Side-chain swaps in a minibinder against a dinitrogenase iron-molybdenum cofactor protein

The target is a dinitrogenase iron-molybdenum cofactor protein from Peptococcaceae, or possibly one domain of it.

Target sequence: MIRVAFCSQNGQYVDAHFASCPHLFVYEIGVRGARPLEKISFSEAEQGEEDRVARRLQALRGCSFLYCRQIGGPAAARLVQSGIYPLKAEAETTIAAASNRLEKLLQTNPPPWLKKQMFRKPIPEQSDVKGGSAHG

Starting binder sequence: SKRMDILFSRFDELVESVRGQKLTDKDMEELAKQFIKDNKDLLVDNEKIFPHEFFTAMLIAKLYNQ

The predicted pose of the binder on its target:
Amino acid sequence: MIRVAFCSQNGQYVDAHFASCPHLFVYEIGVRGARPLEKISFSEAEQGEEDRVARRLQALRGCSFLYCRQIGGPAAARLVQSGIYPLKAEAETTIAAASNRLEKLLQTNPPPWLKKQMFRKPIPEQSDVKGGSAHG
Amino acid sequence: SKRMDILFSRFDELVESVRGQKLTDKDMEELAKQFIKDNKDLLVDNEKIFPHEFFTAMLIAKLYNQ
């Protein structure tokens, strides 16, 4: 399983610019399918582009991919430096279609660096018991 | 998997072939476009996942730290 974040206004389309996206919709994607994991929302009280990028980078911890409509070159490079690969969606790309493309990539022809991430320990199901741990 | 292994091995060779050169962001974009052109047979069904913008970002990250 890998984690993928989608920049989206409403959770249906990959339609937001990375540095200004109001929400990140995080999915777990594997060879057996995809499931929603969490929604991360950002306030408009951010202090310029560097603050917006920094907050979104922090929120992406443990993700393998970021899918967005647009991203600036410097921000994209920072993501890659952190091991997060930015993907640019075409107009009117749904999260479902993008997730399906990634699922098929994992099933058929995963890049070598992605294979290491696919074999990482899965994120545990959320539990009410104390002492649970997550690895991503 | 063999196609992706070969593709990313070739990409790593591209990175090393230009390491140390003074490249603009436009130069890196043109290298990424040419890399895709030269390796279309390895990309096939994955062209929508790995467009030139993906490889441009990887070149920037691997050659010039910002």

All structures and effects described here are computed predictions, and no binding has been measured.

The first variant is A61->V, in the binder's third helix, where alanine lies against the target's helical residues A77 and V80. Predicted affinity decreases, and the starting sequence remains the working design. The variant has no reliable placement on the target. Valine's branched side chain may be too bulky where the helices meet, and it also suits a helix less well than alanine.

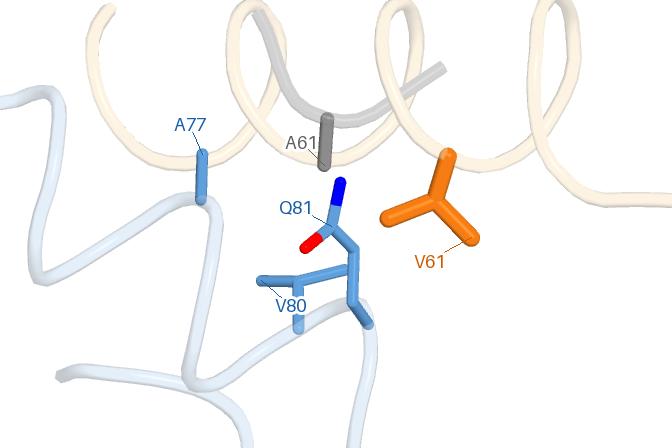
A61->V near target A77, V80 and Q81, with the old side chain in gray, the new one in orange and target residues in blue. Only one of the repeated predictions is pictured each time, with dashes for its possible hydrogen bonds; the description keeps to bonds found in a majority of the models.

M4->Y alters the binder's first helix, where methionine rests on the target loop formed by N109, P110 and P111. This variant is predicted to bind worse and is dropped. Its position in the complex is uncertain, so no tyrosine contacts can be assigned. Possibly the rigid ring fits the loop less easily than flexible methionine in this binding arrangement.

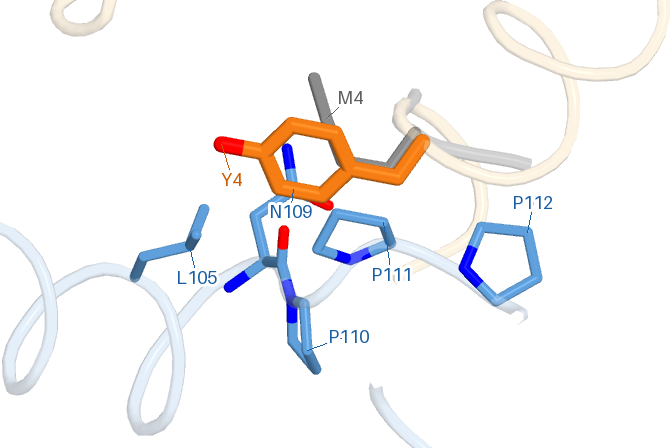
M4->Y overlaid on the earlier design's pose, with target L105 and N109 to P112.

A57->G removes a methyl group from the third helix that only grazes target A76, V80 and P86. Predicted affinity increases greatly, and the variant becomes the working design. Glycine remains in faint contact with A76 and P86, but the binder as a whole shifts. In its second helix, D25 now meets target K88 and K33 forms a salt bridge with target E90, although E29 also comes near that like charge. Binder K48 no longer lies close to the similarly charged target R101, while binder M4 loses target P110 and binder D5 loses its salt bridge to K115. Removing the methyl probably lets the helix settle into a better overall fit.

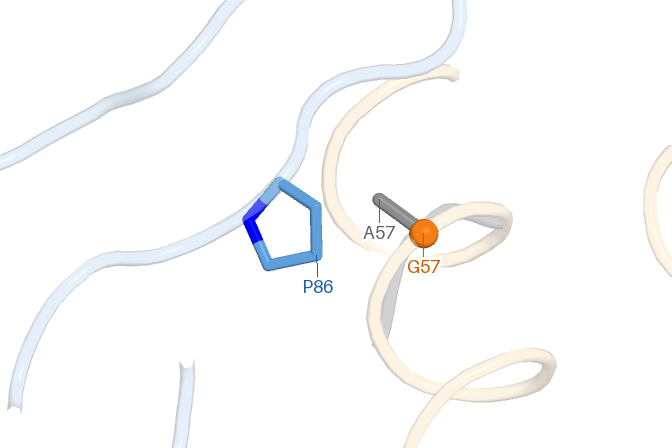
A57->G near target P86, with the old binder overlaid on the new pose.

M4->Y is next made in the G57 background, where methionine touches only target P112. The variant scores far above the working design and replaces it. Tyrosine lies along target N109, P110, P111 and P112 and hydrogen bonds to the N109 backbone, as binder N46 now does too. Aromatic rings stack well on prolines, and the shifted pose presumably presents this stretch at a suitable angle. The same swap thus has opposite effects with and without G57.

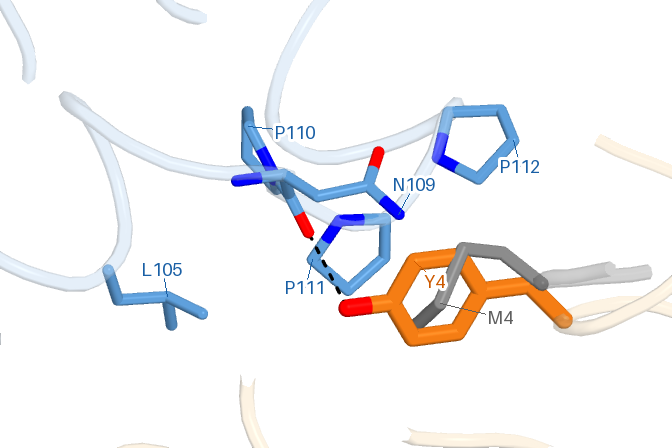
M4->Y with target L105 and N109 to P112.

T56->F replaces a third-helix threonine that sits against target K88. Predicted affinity decreases sharply, so threonine stays. No dependable complex emerges for this variant. K88 is also in contact with binder D25 and E53, and a phenyl ring may be too large for so crowded a site.

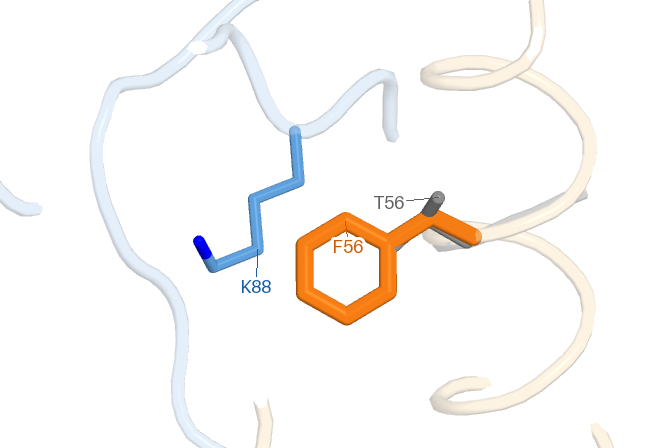
T56->F overlaid on the earlier design's pose, with target K88.

At F54->W, the original ring of the third helix contacts the target's strand residues F65, Y85 and L87, along with W113. The variant is predicted to bind much worse, and its docking is uncertain. Tryptophan keeps the aromatic character, so the likely difficulty is the size or shape of its double ring in a hydrophobic site that phenylalanine already fills.

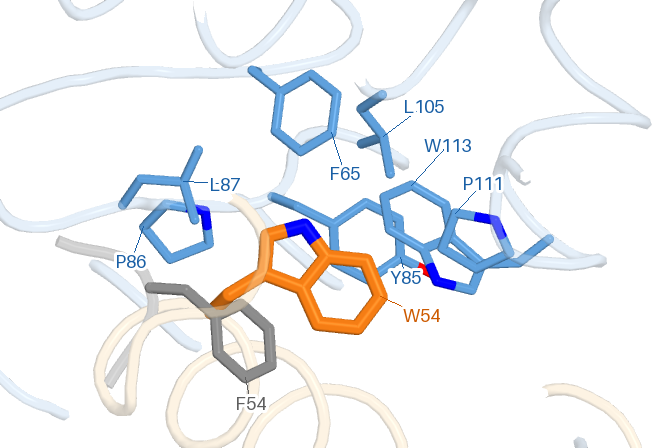
F54->W with target F65, Y85, P86, L87, L105, P111 and W113.

H52->F exchanges a histidine in the same helix that both leans on target E90 and hydrogen bonds to it. The result scores below the working design. Phenylalanine still touches E90 but cannot make the hydrogen bond. Elsewhere, binder N46 loses its bonds to target T108 and N109, while binder E29 leaves E90 for a salt bridge with K88. Placing a nonpolar ring beside a carboxylate is a plausible cause of the decline.

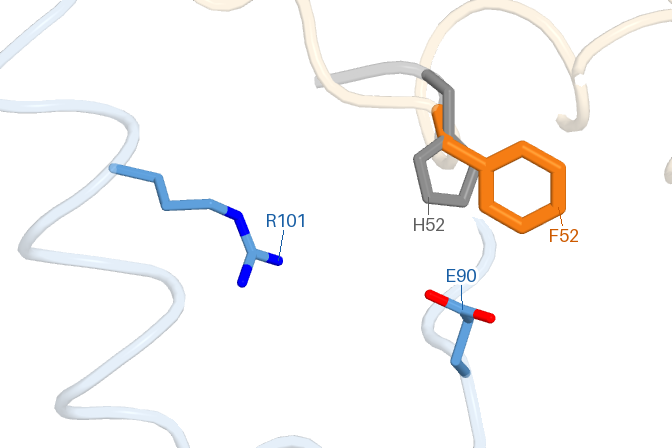
H52->F with target E90 and R101.

D25->A shortens a second-helix aspartate that contacts target K88. A large decrease in predicted affinity follows, and the binder no longer takes up a trustworthy position. The negative charge may help hold this helix near the lysine. Aspartate near the start of a helix can also stabilize the helix itself, and this variant does not separate the two roles.

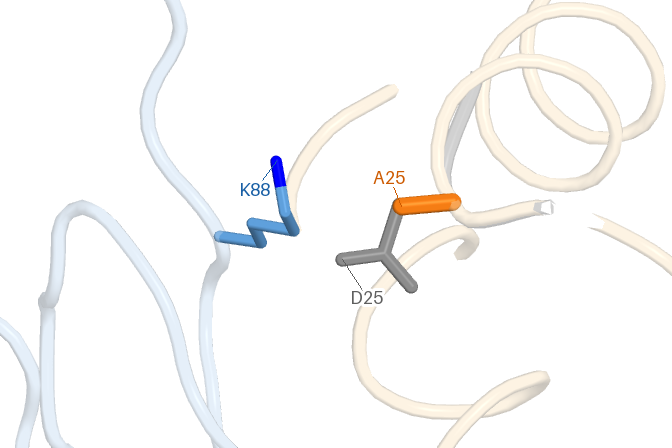
D25->A overlaid on the earlier design's pose, with target K88.

Y4->E puts an acid in place of the tyrosine that covers target N109 to P112 and bonds to the N109 backbone. The variant scores far below the working design. Glutamate reaches only P112. Binder F8 and F50 lose target P111 and binder F54 loses target F65, and new contacts from binder E47 to P111 and F50 to W113 evidently do not compensate. A charged side chain appears poorly matched to the largely nonpolar proline surface.

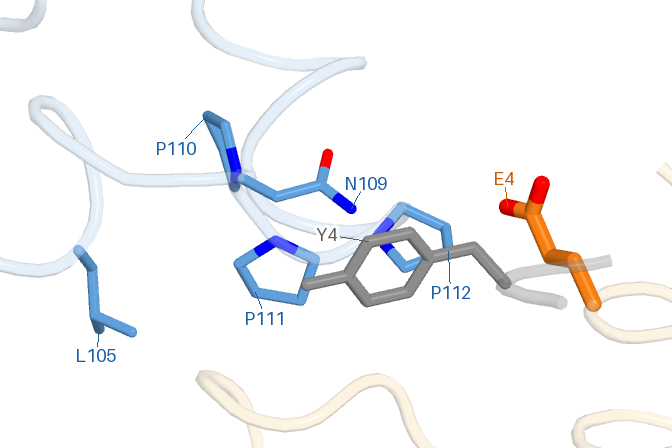
Y4->E with target L105 and N109 to P112.

Y4->H substitutes a smaller ring for the same tyrosine on the target's proline stretch. Predicted affinity again decreases steeply. Histidine retains only P112 and makes no bond to N109, while binder F50 picks up target W113. Aromatic character alone seems insufficient, probably because histidine is too short and polar to cover the prolines.

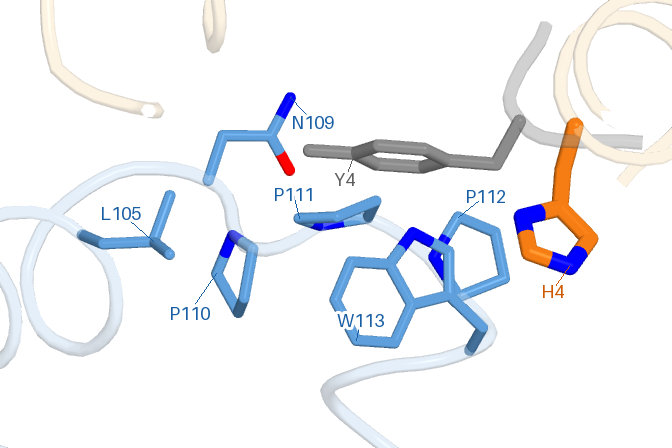
Y4->H with target L105 and N109 to W113.

F54->K introduces a positive charge where phenylalanine meets target F65, Y85, L87 and W113. This variant is predicted to bind far worse, and no well-defined complex results. Lysine would lose the ring's flat surface and bring a charge among hydrophobic groups. Taken with the tryptophan variant, this suggests that the site is selective for both shape and nonpolar character.

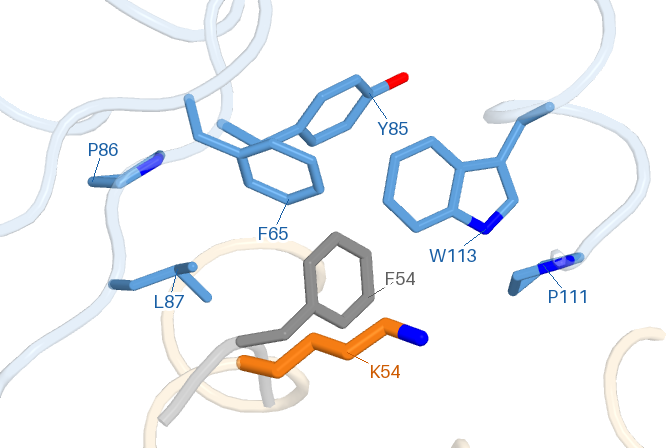
F54->K with target F65, Y85, P86, L87, P111 and W113.

Y4->L offers an aliphatic side chain in place of the ring spanning target N109 to P112. It scores below the working design, though by less than the glutamate and histidine variants. Leucine holds P111 and P112 but loses N109 and P110, and binder F8 comes away from P111. Hydrophobicity apparently supplies part of what this surface needs, without the reach of tyrosine.

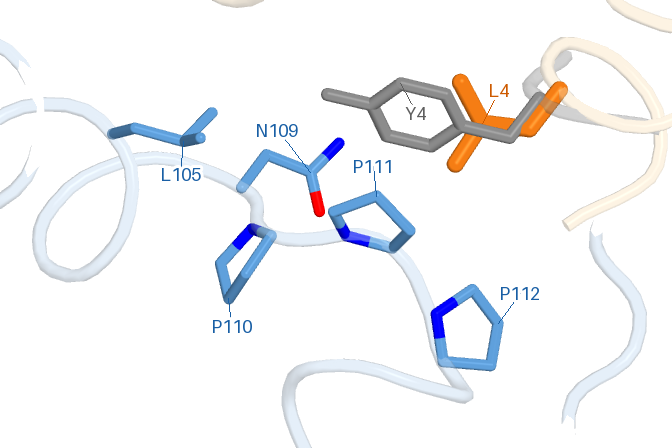
Y4->L with target L105 and N109 to P112.

Y64->L lies in the loop near the binder's C-terminus, where tyrosine rests on G73 and P74 at the start of a target helix. Predicted affinity decreases markedly, and the variant cannot be placed with confidence. Glycine leaves the backbone exposed, and with the adjacent proline it probably forms a surface better matched by a flat ring than by branched leucine.

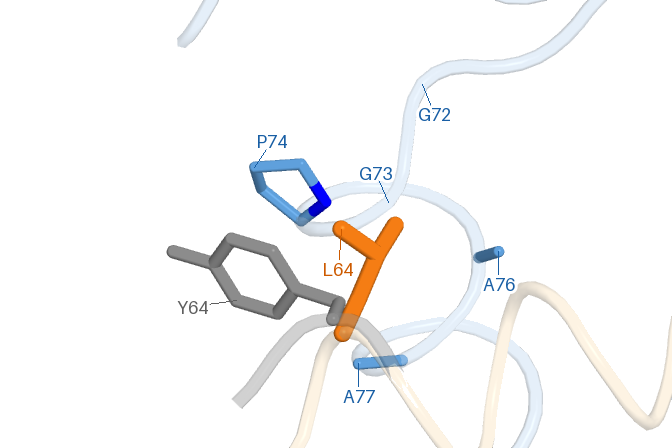
Y64->L overlaid on the earlier design's pose, with target G72, G73, P74, A76 and A77.

E53->L changes a third-helix glutamate that contacts target Y67, L87, K88 and A89, forms a salt bridge with R101, and hydrogen bonds through its backbone to the backbone of K88. The variant is predicted to bind much worse. Its binding mode is unresolved. Leucine could in principle keep the backbone bond but cannot pair with arginine, which points to the carboxylate as the important loss.

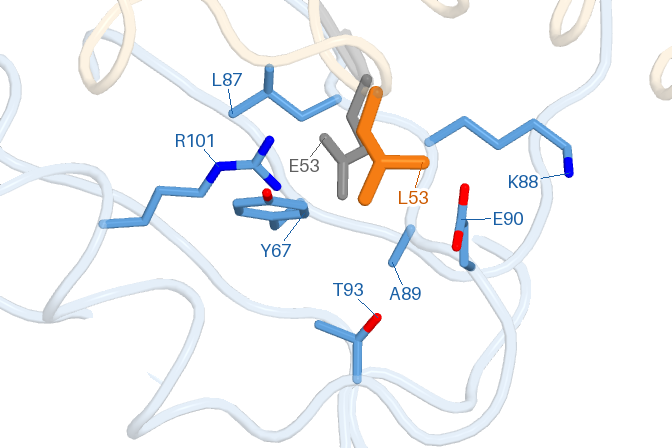
E53->L overlaid on the earlier design's pose, with target Y67, L87 to E90, T93 and R101.

M58->W enlarges a methionine of the same helix that lies on target V80 and Y85. It scores well below the working design, a large drop. Tryptophan keeps Y85 and reaches W113 but gives up V80. The slender, flexible methionine may follow this surface better, although the exchange of contacts does not fully explain the size of the effect.

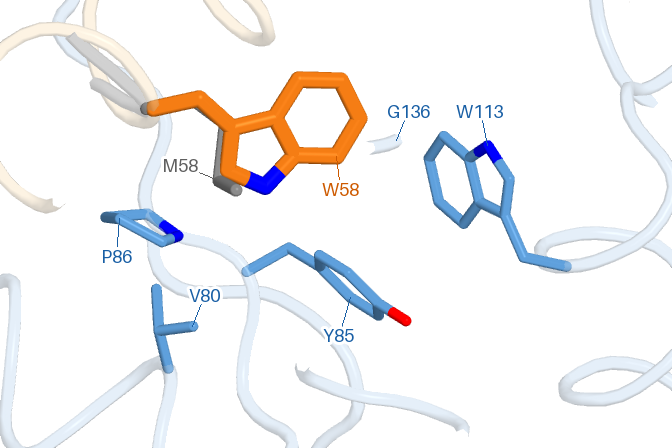
M58->W with target V80, Y85, P86, W113 and G136.

P51->F replaces a third-helix proline in only marginal contact with target Y67, L87, R101, L102 and L105. Predicted affinity increases, and this variant becomes the working design. The new ring sits on target P111. Binder F50 gains target F65, binder I49 moves from target K104 to R101, and binder E29 forms a salt bridge with K88, while binder N46 loses its hydrogen bonds to T108 and N109. Added nonpolar contact with the prolines is a likely benefit, and removing proline may also relax the helix backbone.

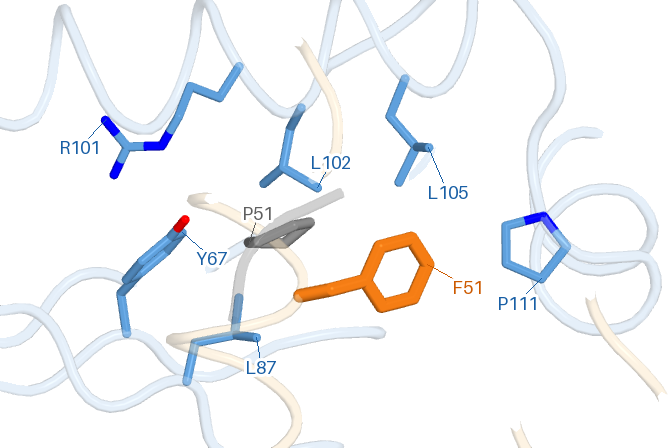
P51->F with target Y67, L87, R101, L102, L105 and P111.

Y4->F, made with F51 in place, removes the hydroxyl from the tyrosine that lies along target N109 to P112 and bonds to the N109 backbone. Predicted affinity is essentially unchanged, and tyrosine is retained. Phenylalanine covers P110, P111 and P112 but loses N109 and its hydrogen bond. At least in this background, the nonpolar ring appears to provide most of the benefit at position 4.

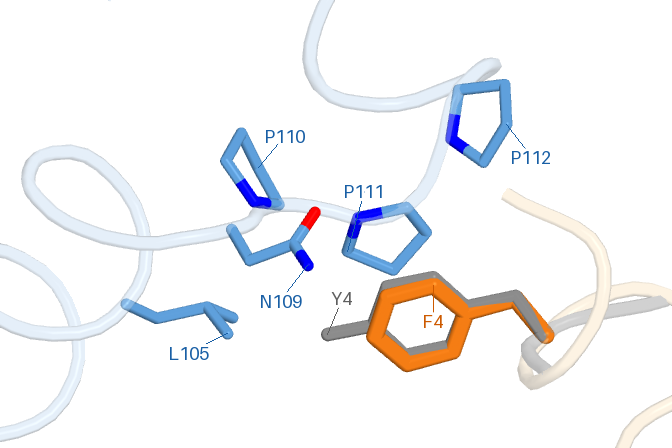
Y4->F with target L105 and N109 to P112.

F51->N exchanges the ring on target P111 for a small polar amide. The variant scores far below the working design and has no convincing placement. Asparagine would offer little nonpolar surface to P111 and is a weak helix former. The result suggests that the gain from phenylalanine depends on more than the absence of proline.

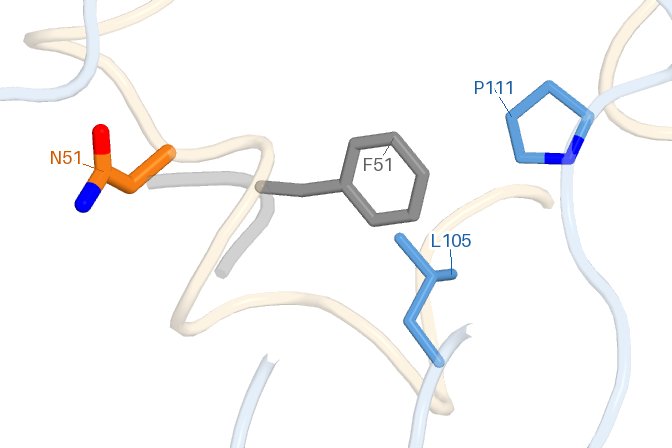
F51->N with target L105 and P111.

E47->A trims a third-helix glutamate that just brushes target L105 and N109. The variant scores about level with the working design and is not carried forward. Alanine keeps only a light touch on L105. This position seems peripheral, with a charge that contributes little to the interface.

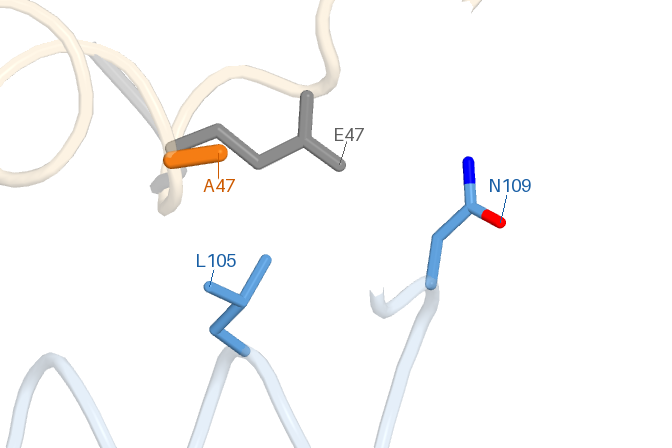
E47->A with target L105 and N109.

The best design overall carries M4->Y/P51->F/A57->G. It is predicted to bind far better than the starting binder, and its interface is modelled with confidence.

Final binder sequence: SKRYDILFSRFDELVESVRGQKLTDKDMEELAKQFIKDNKDLLVDNEKIFFHEFFTGMLIAKLYNQ

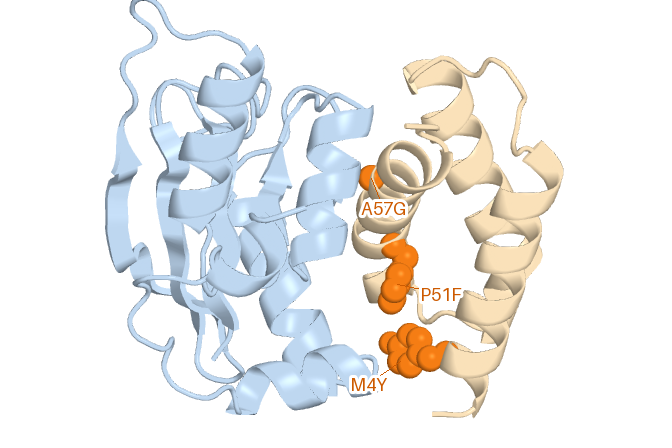
The whole final complex, with the target in pale blue, the binder in pale orange and the side chains that differ from the start as orange spheres.

Against this target, the predictions favor a binder whose third helix carries most of the interface, with glycine rather than alanine at position 57. In the pose this allows, the target's P110 to P112 stretch is best met by tyrosine or phenylalanine at binder position 4 and phenylalanine at 51, with binder F8 alongside. The hydrophobic surface around target F65, Y85, L87 and W113 favors phenylalanine at 54, flanked by binder M58 and F50, although neither F8 nor F50 is tested by a swap. Binder Y64 supplies a flat ring for target G73 and P74.

The polar part of the site favors binder E53 opposite target R101 and Y67, binder H52 as a hydrogen-bond partner for E90, and aspartate at binder position 25, which lies near K88 before the F51 swap. Position 47 tolerates alanine. The predictions argue against added bulk at binder positions 54, 56 and 58, and at 61 in the starting pose. They also disfavor charged or small polar side chains on the prolines and the hydrophobic patch, leucine in place of the rings at 4 and 64, and nonpolar replacements for D25, H52 and E53.